# Design review: a minibinder against sulfopyruvate decarboxylase subunit beta

Target, sulfopyruvate decarboxylase subunit beta from Chloroflexota: MSLFTRLEAIEIIMSELNDNDLVISTTGMISREVFYIKERTSNFYMIGSMGLASSFGLGIAMINKSKRVIVLDGDGSLLMSLNTLPLPKYLGISNFLHICLDNGLYQSTGSQKTISNSLDFKLITKSMGYENSYLIEGNQYELKNLIRFIPESLSFVNIKVSQEQDLEVPRVSIEPETICSRFSEHCSEK

Starting binder, 63 residues: RREALDRLRDIVEDYLDHGTPFSREQIISALEAAIFVAAKEADDEDDEEEIEELEELLLEALR

Co-folded model of the target and the binder:
């Protein structure tokens, strides 16, 4: 088994983005891992309820058409927001890259299995109007190449990752107000 | 973008009238994000009118 960890997947994703890419990460461990790997003023770390990152990202992408909006979900948060999958097409949004870091577990609830292992998110998102839907299973070169060359049109990537390593990452230490103010300033830059 | 605003208005109005398949939190999150960016990107009177429309929709969703 050669599945990479969620941390490794995030490292690859963040290394292939340009400075103008906006990243919105779901609450909890994924936000902490993005913060640890590559903190940027163009990162928005969701707090509070799980399942809101895609809604927030859609609001951004609807208004700012010049920057790519990237949403980093876990399979648990994606399952809580399946009802939003038709919205990018319905709202005419194309600058949206939706990534699911899929380990089949709820990290915040003691690593209970999710139903994500029985679902085909690639097929689901394609059916919901995503123009490009991908599945990545354990090939780091394939992931790196995909992120580098992925079309600018509405896209979804399901990345199968192994269970979390016993590595402790820090909490996001930036005040919510500061996250908001620096993110909105970055959105207004050319 | 006008089309996107019109379609978002339809979603909020359906929520208020019928209870949409979208949660109140999802609607609010999308609206707050849109206002947040629109306020920073506003250039002209048309942009200001769009912000006012988004703010009205947010107030309706909060009721």
């Amino acid at each position: 088994m050669s599945l990479f960890t969620r941390l490794e997947a995030i490292e690859i994703i963040m290394s292939e983005l340009n400075d103008n890419d906006l990243v919105i990460s779901t609450t909890g461990m994924i936000s902490r891992e993005v913060f640890y790997i590559k903190e940027r003023t163009s990162n928005f770390y969701m707090i509070g309820s799980m399942g809101l990152a895609s809604s927030f990202g859609l609001g951004i992408a609807m208004i700012n058409k010049s920057k790519r909006v990237i949403v980093l979900d876990g399979d648990g948060s994606l399952l809580m927001s399946l009802n939003t999958l038709p919205l990018p097409k319905y709202l005419g949004i194309s600058n949206f890259l939706h990534i699911c870091l899929d380990n089949g577990l709820y990290q915040s609830t003691g690593s209970q299995k999710t139903i994500s292992n029985s679902l085909d998110f690639k097929l689901i998102t394609k059916s919901m109007g995503y123009e490009n839907s991908y599945l990545i299973e354990g090939n780091q070169y394939e992931l790196k190449n995909l992120i580098r060359f992925i079309p600018e049109s509405l896209s979804f990537v399901n990345i199968k990752v192994s269970q979390e390593q016993d590595l402790e990452v820090p909490r996001v230490s930036i005040e919510p107000e500061t996250i908001c103010s620096r993110f909105s300033e970055h959105c207004s830059e050319k | 973008r006008r089309e996107a605003l019109d379609r978002l208005r339809d979603i909020v109005e359906d929520y208020l009238d019928h209870g949409t398949p979208f949660s109140r939190e999802q609607i609010i999150s999308a609206l707050e994000a849109a206002i947040f960016v629109a306020a920073k990107e506003a250039d002209d009177e048309d942009d200001e009118e769009e912000i006012e429309e988004l703010e009205e929709l947010l107030l309706e969703a909060l009721r």

The site was mostly helical. The binder's second helix lay across the target's Phe56, Gly59, Ile60 and Ile63 and reached the stretch from Cys180 to Ser188. Its first helix met the target's Met62 and Tyr90, and the loop between the two met the target's Asn83 and Leu87.

All structures and outcomes here were computed, not measured. Each design was made from, and compared with, the best so far, called the incumbent. Substituted residues always belong to the binder.

1. Leucine went in place of Ala30, a second-helix residue that only grazed the target's Ser55 and Gly59. As a result, predicted affinity was gained, and this design became the incumbent. Leu30 rested against the target's Ser55, Leu58 and Gly59, probably filling space that alanine had left empty over the glycine.

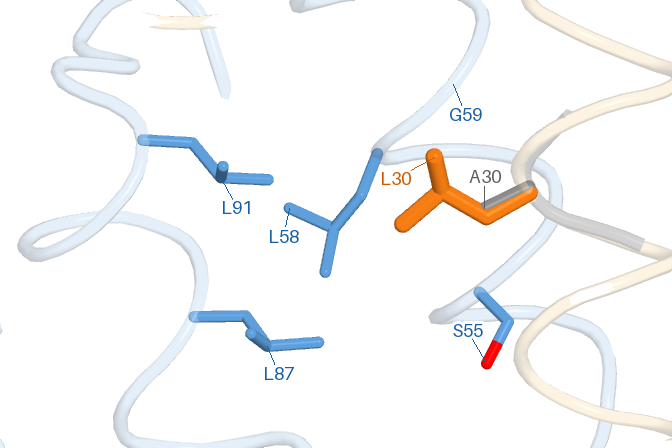
Leucine (orange) in place of Ala30 (gray), with the target's Ser55, Leu58 and Gly59 among the residues in blue. In every panel, a dashed line is a polar contact in that particular model; some don't hold up in repeat predictions, and the text doesn't count them.

2. Glutamine went in place of loop residue Phe22, which touched the target's Asn83, Thr84 and Leu87, and aspartate in place of second-helix Ala33, which faced the target's Phe56, Gly59 and Ile60. The variant was predicted to perform far worse than the incumbent. It could not be placed reliably on the target. Burying a charge at position 33 would plausibly be costly, though losing the ring at 22 may also have mattered.

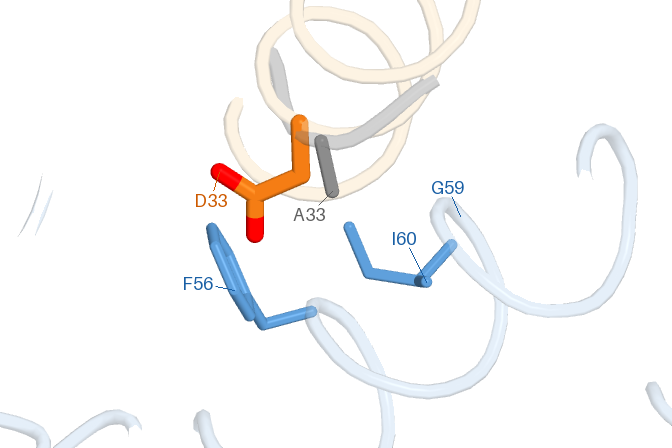
Aspartate in place of Ala33, overlaid on the earlier pose beside the target's Phe56, Gly59 and Ile60.

3. Lysine went in place of Leu30, which covered the target's Ser55, Leu58 and Gly59, and valine in place of Ala42, a loop residue without steady contact. The modelled interaction was severely undermined. No dependable binding mode emerged. Lysine was the likelier cause, since it brought charge to a spot that had suited leucine.

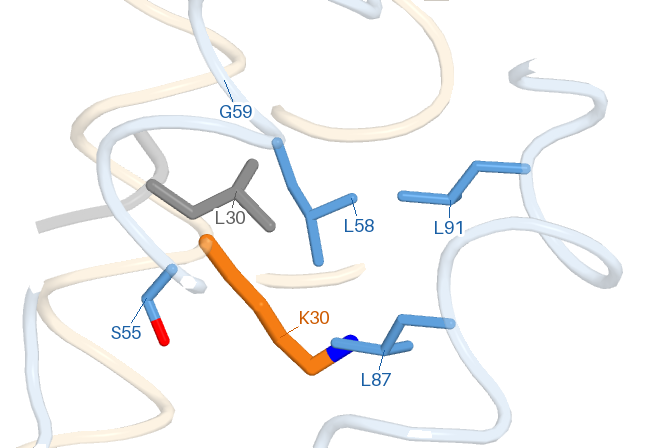
Lysine in place of Leu30, overlaid on the earlier pose near the target's Ser55, Leu58 and Gly59.

4. Arginine went in place of first-helix Ile11, which leaned on the target's Tyr90, and aspartate in place of loop residue Pro21, whose backbone hydrogen-bonded to the target's Asn83. Introducing the pair lowered predicted affinity. Both contacts survived, so they did not explain the loss. Charge beside the tyrosine or a floppier loop might have been responsible.

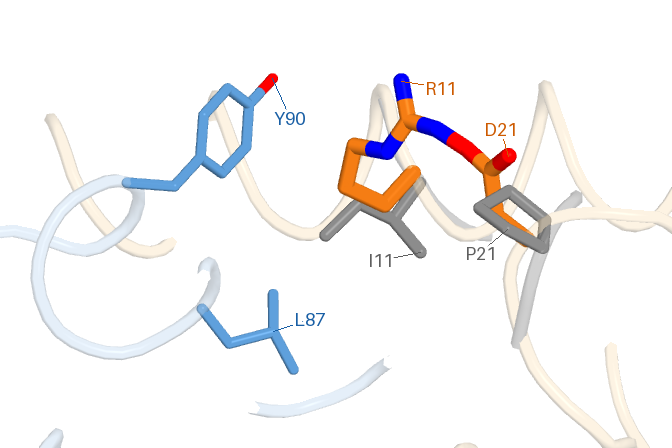
Arginine in place of Ile11 and aspartate in place of Pro21, with the target's Leu87 and Tyr90.

5. Leucine went in place of Ile11, against the target's Tyr90, and arginine in place of third-helix Leu59, which had no lasting contact. These rendered the binder more potent in the prediction, and both were carried forward. Leu11 still met the tyrosine, and Arg59 stayed clear of the target. The binder's Arg7 gained a backbone hydrogen bond with the target's Tyr90 and its Glu41 touched the target's Ser188, while its Leu30 left the target's Leu58. The binder may have settled differently, but neither substitution could be credited alone.

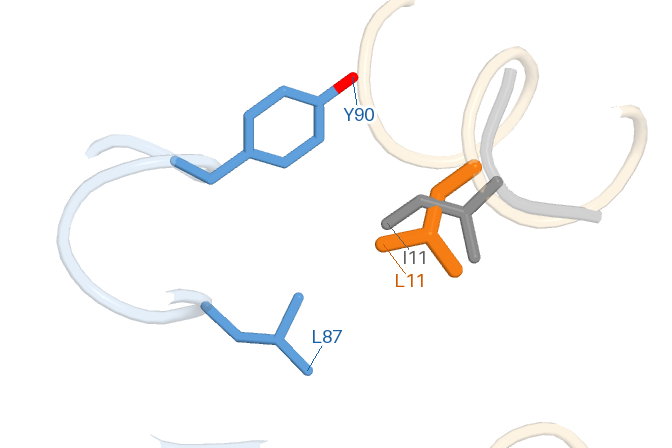
Leucine in place of Ile11, beside the target's Leu87 and Tyr90.

6. Asparagine went in place of first-helix Leu8, which touched the target's Met62, and lysine in place of second-helix Phe36, which nestled among the target's Phe44, Phe56, Cys180, Phe183 and Ser184. The variant lost much of its predicted affinity. Its position on the target was uncertain. Both substitutions put polar groups against nonpolar surfaces, and either could have done the damage.

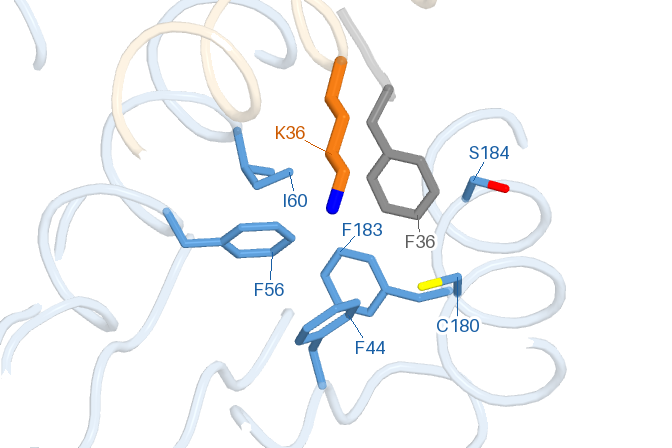
Lysine in place of Phe36, overlaid on the earlier pose near the target's Phe44, Phe56 and Phe183.

7. Leucine went in place of second-helix Glu25, which lay against the target's Leu52, and alanine in place of third-helix Leu54, which brushed the target's Met62 and Ile63. A great deal of predicted affinity was lost. No trustworthy complex was obtained, and the earlier contacts offered little explanation. Leu54 may have supported the binder's own fold.

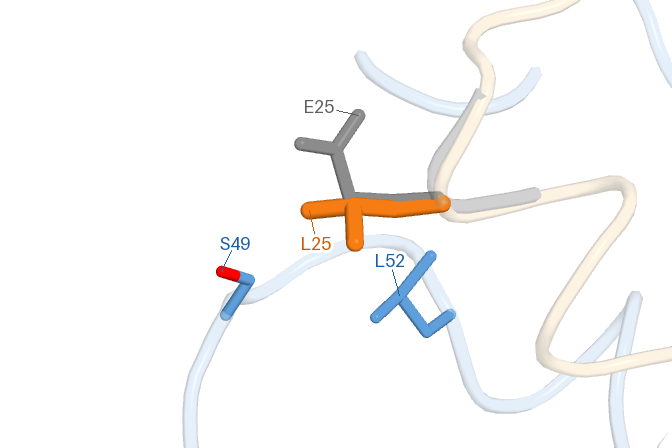
Leucine in place of Glu25, with the target's Ser49 and Leu52.

8. Glutamine went in place of Leu11, next to the target's Tyr90, and tyrosine in place of second-helix Lys40, which touched the target's Ser184 and formed a salt bridge with its Glu185. The computed performance was far below the incumbent's. Gln11 kept its contact, and Tyr40 met the target's Ser184 and Ser188 without the salt bridge. The binder's Arg7 lost its backbone hydrogen bond with the target's Tyr90, and its Phe36 left the target's Phe56. Polarity at 11 or bulk at 40 may have unsettled both helices.

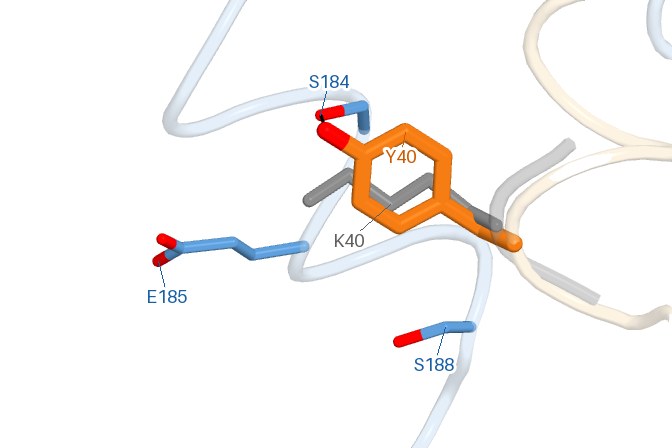
Tyrosine in place of Lys40, near the target's Ser184, Glu185 and Ser188.

9. Methionine went in place of N-terminal Arg1, which touched the target's Ile63 and hydrogen-bonded to its backbone, and alanine in place of second-helix Val37, which met the target's Ile60, Ile63 and Cys187. The modelled interaction was essentially undisturbed, and the incumbent stayed. Met1 kept the contact without the hydrogen bond, and Ala37 kept valine's neighbours, although the binder's Glu41 parted from the target's Asn64. A small side chain apparently sufficed at 37.

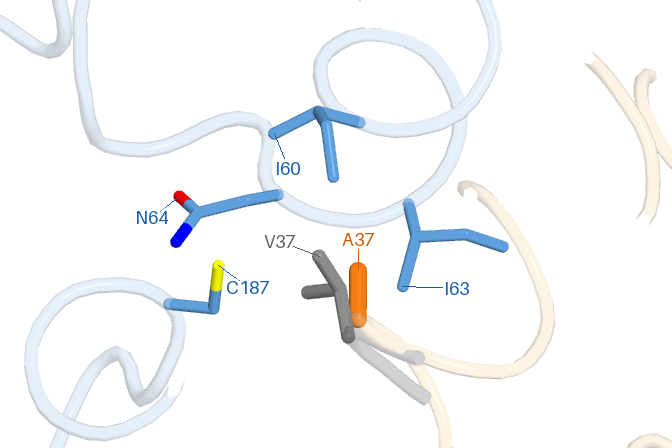
Alanine in place of Val37, among the target's Ile60, Ile63, Asn64 and Cys187.

10. Phenylalanine went in place of Val37, by the target's Ile60, Ile63 and Cys187, and aspartate in place of second-helix Glu41, which hydrogen-bonded to the target's Asn64 and touched its Ser188. Introducing them sharply lowered predicted affinity. Phe37 reached the target's Phe56, Ile60, Phe183, Ser184 and Cys187, while the shorter Asp41 only skimmed Cys187 and Ser188. The binder's Ala33 lost the target's Ile60, and its Phe36 lost the target's Phe56, suggesting that the new ring crowded out existing contacts.

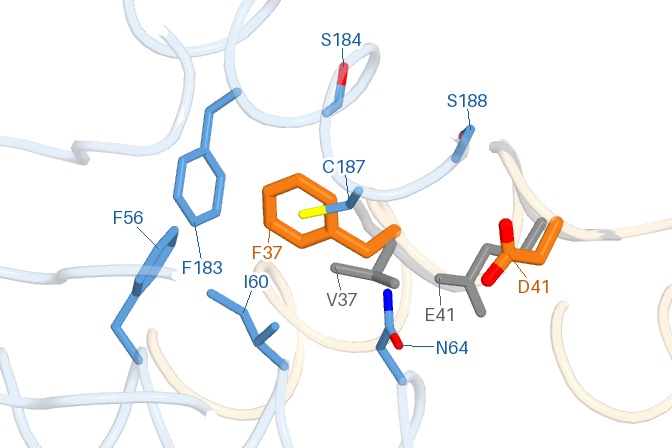
Phenylalanine in place of Val37 and aspartate in place of Glu41, with target residues including Phe56, Ile60, Asn64 and Cys187.

11. Valine went in place of Leu8, on the target's Met62, and threonine in place of Glu41, on the target's Asn64 and Ser188. The binder was rendered less potent in the model. Val8 touched the target's Met62 and Leu91, Thr41 retained only Ser188, and the binder's Arg7 lost its backbone hydrogen bond with the target's Tyr90. Design 9 had tolerated losing Asn64, so the poorer fit of beta-branched residues in helices may have contributed.

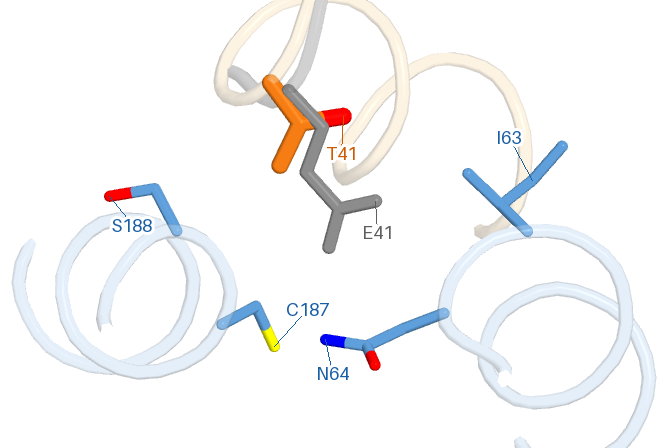
Threonine in place of Glu41, near the target's Asn64 and Ser188.

12. Methionine went in place of Phe36, in the target's aromatic patch of Phe44, Phe56 and Phe183, and arginine in place of Asp43, a loop residue with no persistent contact. The variant gained predicted affinity and became the incumbent. Met36 gave up the target's Phe44 but kept Phe56, Cys180, Phe183 and Ser184, and Arg43 made no steady contact. A flexible nonpolar chain may have fitted more easily, though the charge reversal could also have helped.

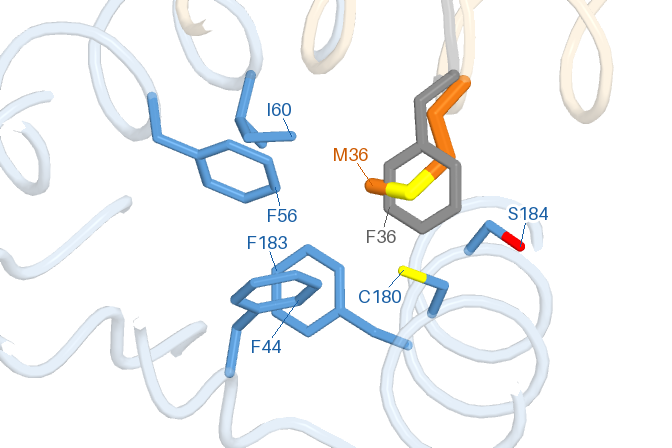
Methionine in place of Phe36, with target residues including Phe44, Phe56, Cys180 and Phe183.

13. Alanine went in place of first-helix Leu5, which lightly touched the target's Met62, and phenylalanine in place of Leu11, against the target's Tyr90. As a result, predicted affinity was lost. Neither new residue held a steady contact, although the binder's Phe22 picked up the target's Thr84. The ring was perhaps too large to sit where leucine had.

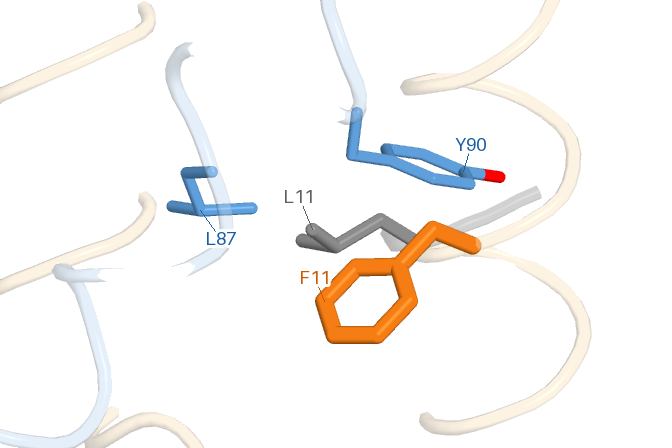
Phenylalanine in place of Leu11, with the target's Leu87 and Tyr90.

14. Serine went in place of first-helix Ala4, which touched the target's Met62, and leucine in place of Phe22, which touched the target's Asn83 and Leu87. The variant was predicted to outperform the incumbent and replaced it. Ser4 kept its contact and added a hydrogen bond to the backbone of the target's Leu91, while Leu22 kept both neighbours. The binder's Leu11 now reached the target's Leu87, and its Ala38 left the target's Ile63. The new bond, closer seating around a smaller residue 22, or both could explain the gain.

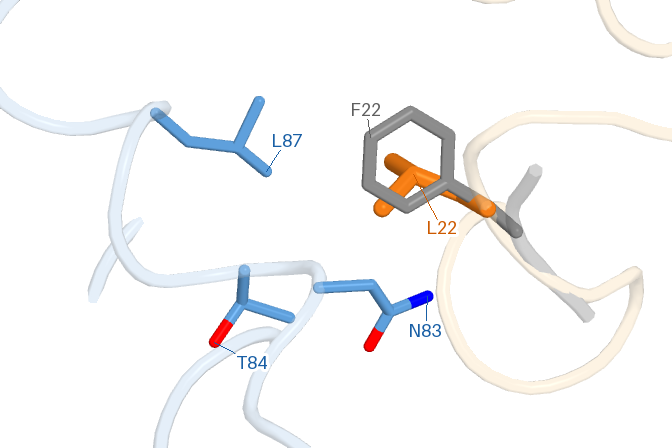
Leucine in place of Phe22, beside the target's Asn83, Thr84 and Leu87.

15. Valine went in place of both Leu11, which touched the target's Leu87 and Tyr90, and Lys40, which touched the target's Ser184. The modelled interaction was about as strong as before, so the incumbent stood. Val11 kept only Tyr90, and Val40 met Ser184 and Ser188. The binder's Asp10 gained a hydrogen bond to the target's Tyr90, and its Leu22 and Leu30 reached the target's Thr84 and Leu58, respectively. Gains and losses may have cancelled.

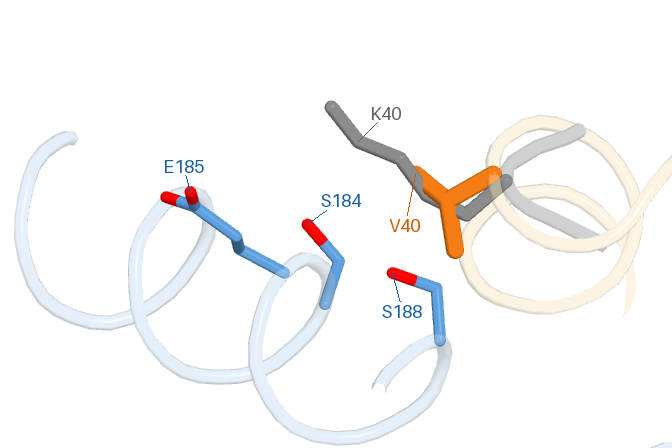
Valine in place of Lys40, near the target's Ser184, Glu185 and Ser188.

Design 14 was the best overall, with a confidently modelled interface and far better predicted binding than the start. It carried Ser4, Leu11, Leu22, Leu30, Met36, Arg43 and Arg59.

Final sequence: RRESLDRLRDLVEDYLDHGTPLSREQIISLLEAAIMVAAKEARDEDDEEEIEELEELLREALR

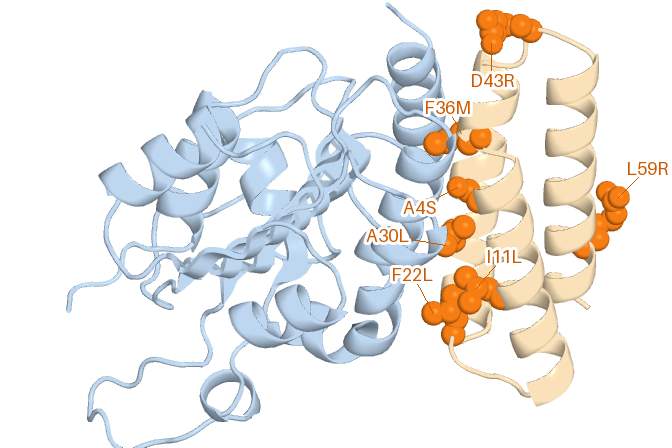
The final complex, with the target in pale blue, the binder in pale orange and the substituted side chains as orange spheres.

For this target, the predictions favored a nonpolar face on the binder's second helix: leucine at 30 over the target's Ser55 and Gly59, alanine at 33 and 34 close to that glycine, methionine at 36 against the target's Phe56 and Phe183, and valine or alanine at 37 by its Ile60 and Cys187. They also favored aliphatic residues at binder positions 8, 11 and 22, facing the target's Met62, Tyr90 and Leu87. Around these, the best design had hydrogen bonds from Ser4, Arg7 and Glu41 to the target's Leu91, Tyr90 and Asn64, and from Gln26 and the Pro21 backbone to its Asn83.

The predictions disfavored designs with charged or polar side chains at binder positions 8, 11, 22, 30, 33 or 36, or with aromatic rings at 11, 37 or 40. Only Leu30 was tested alone, so the other preferences remain inferences from paired substitutions.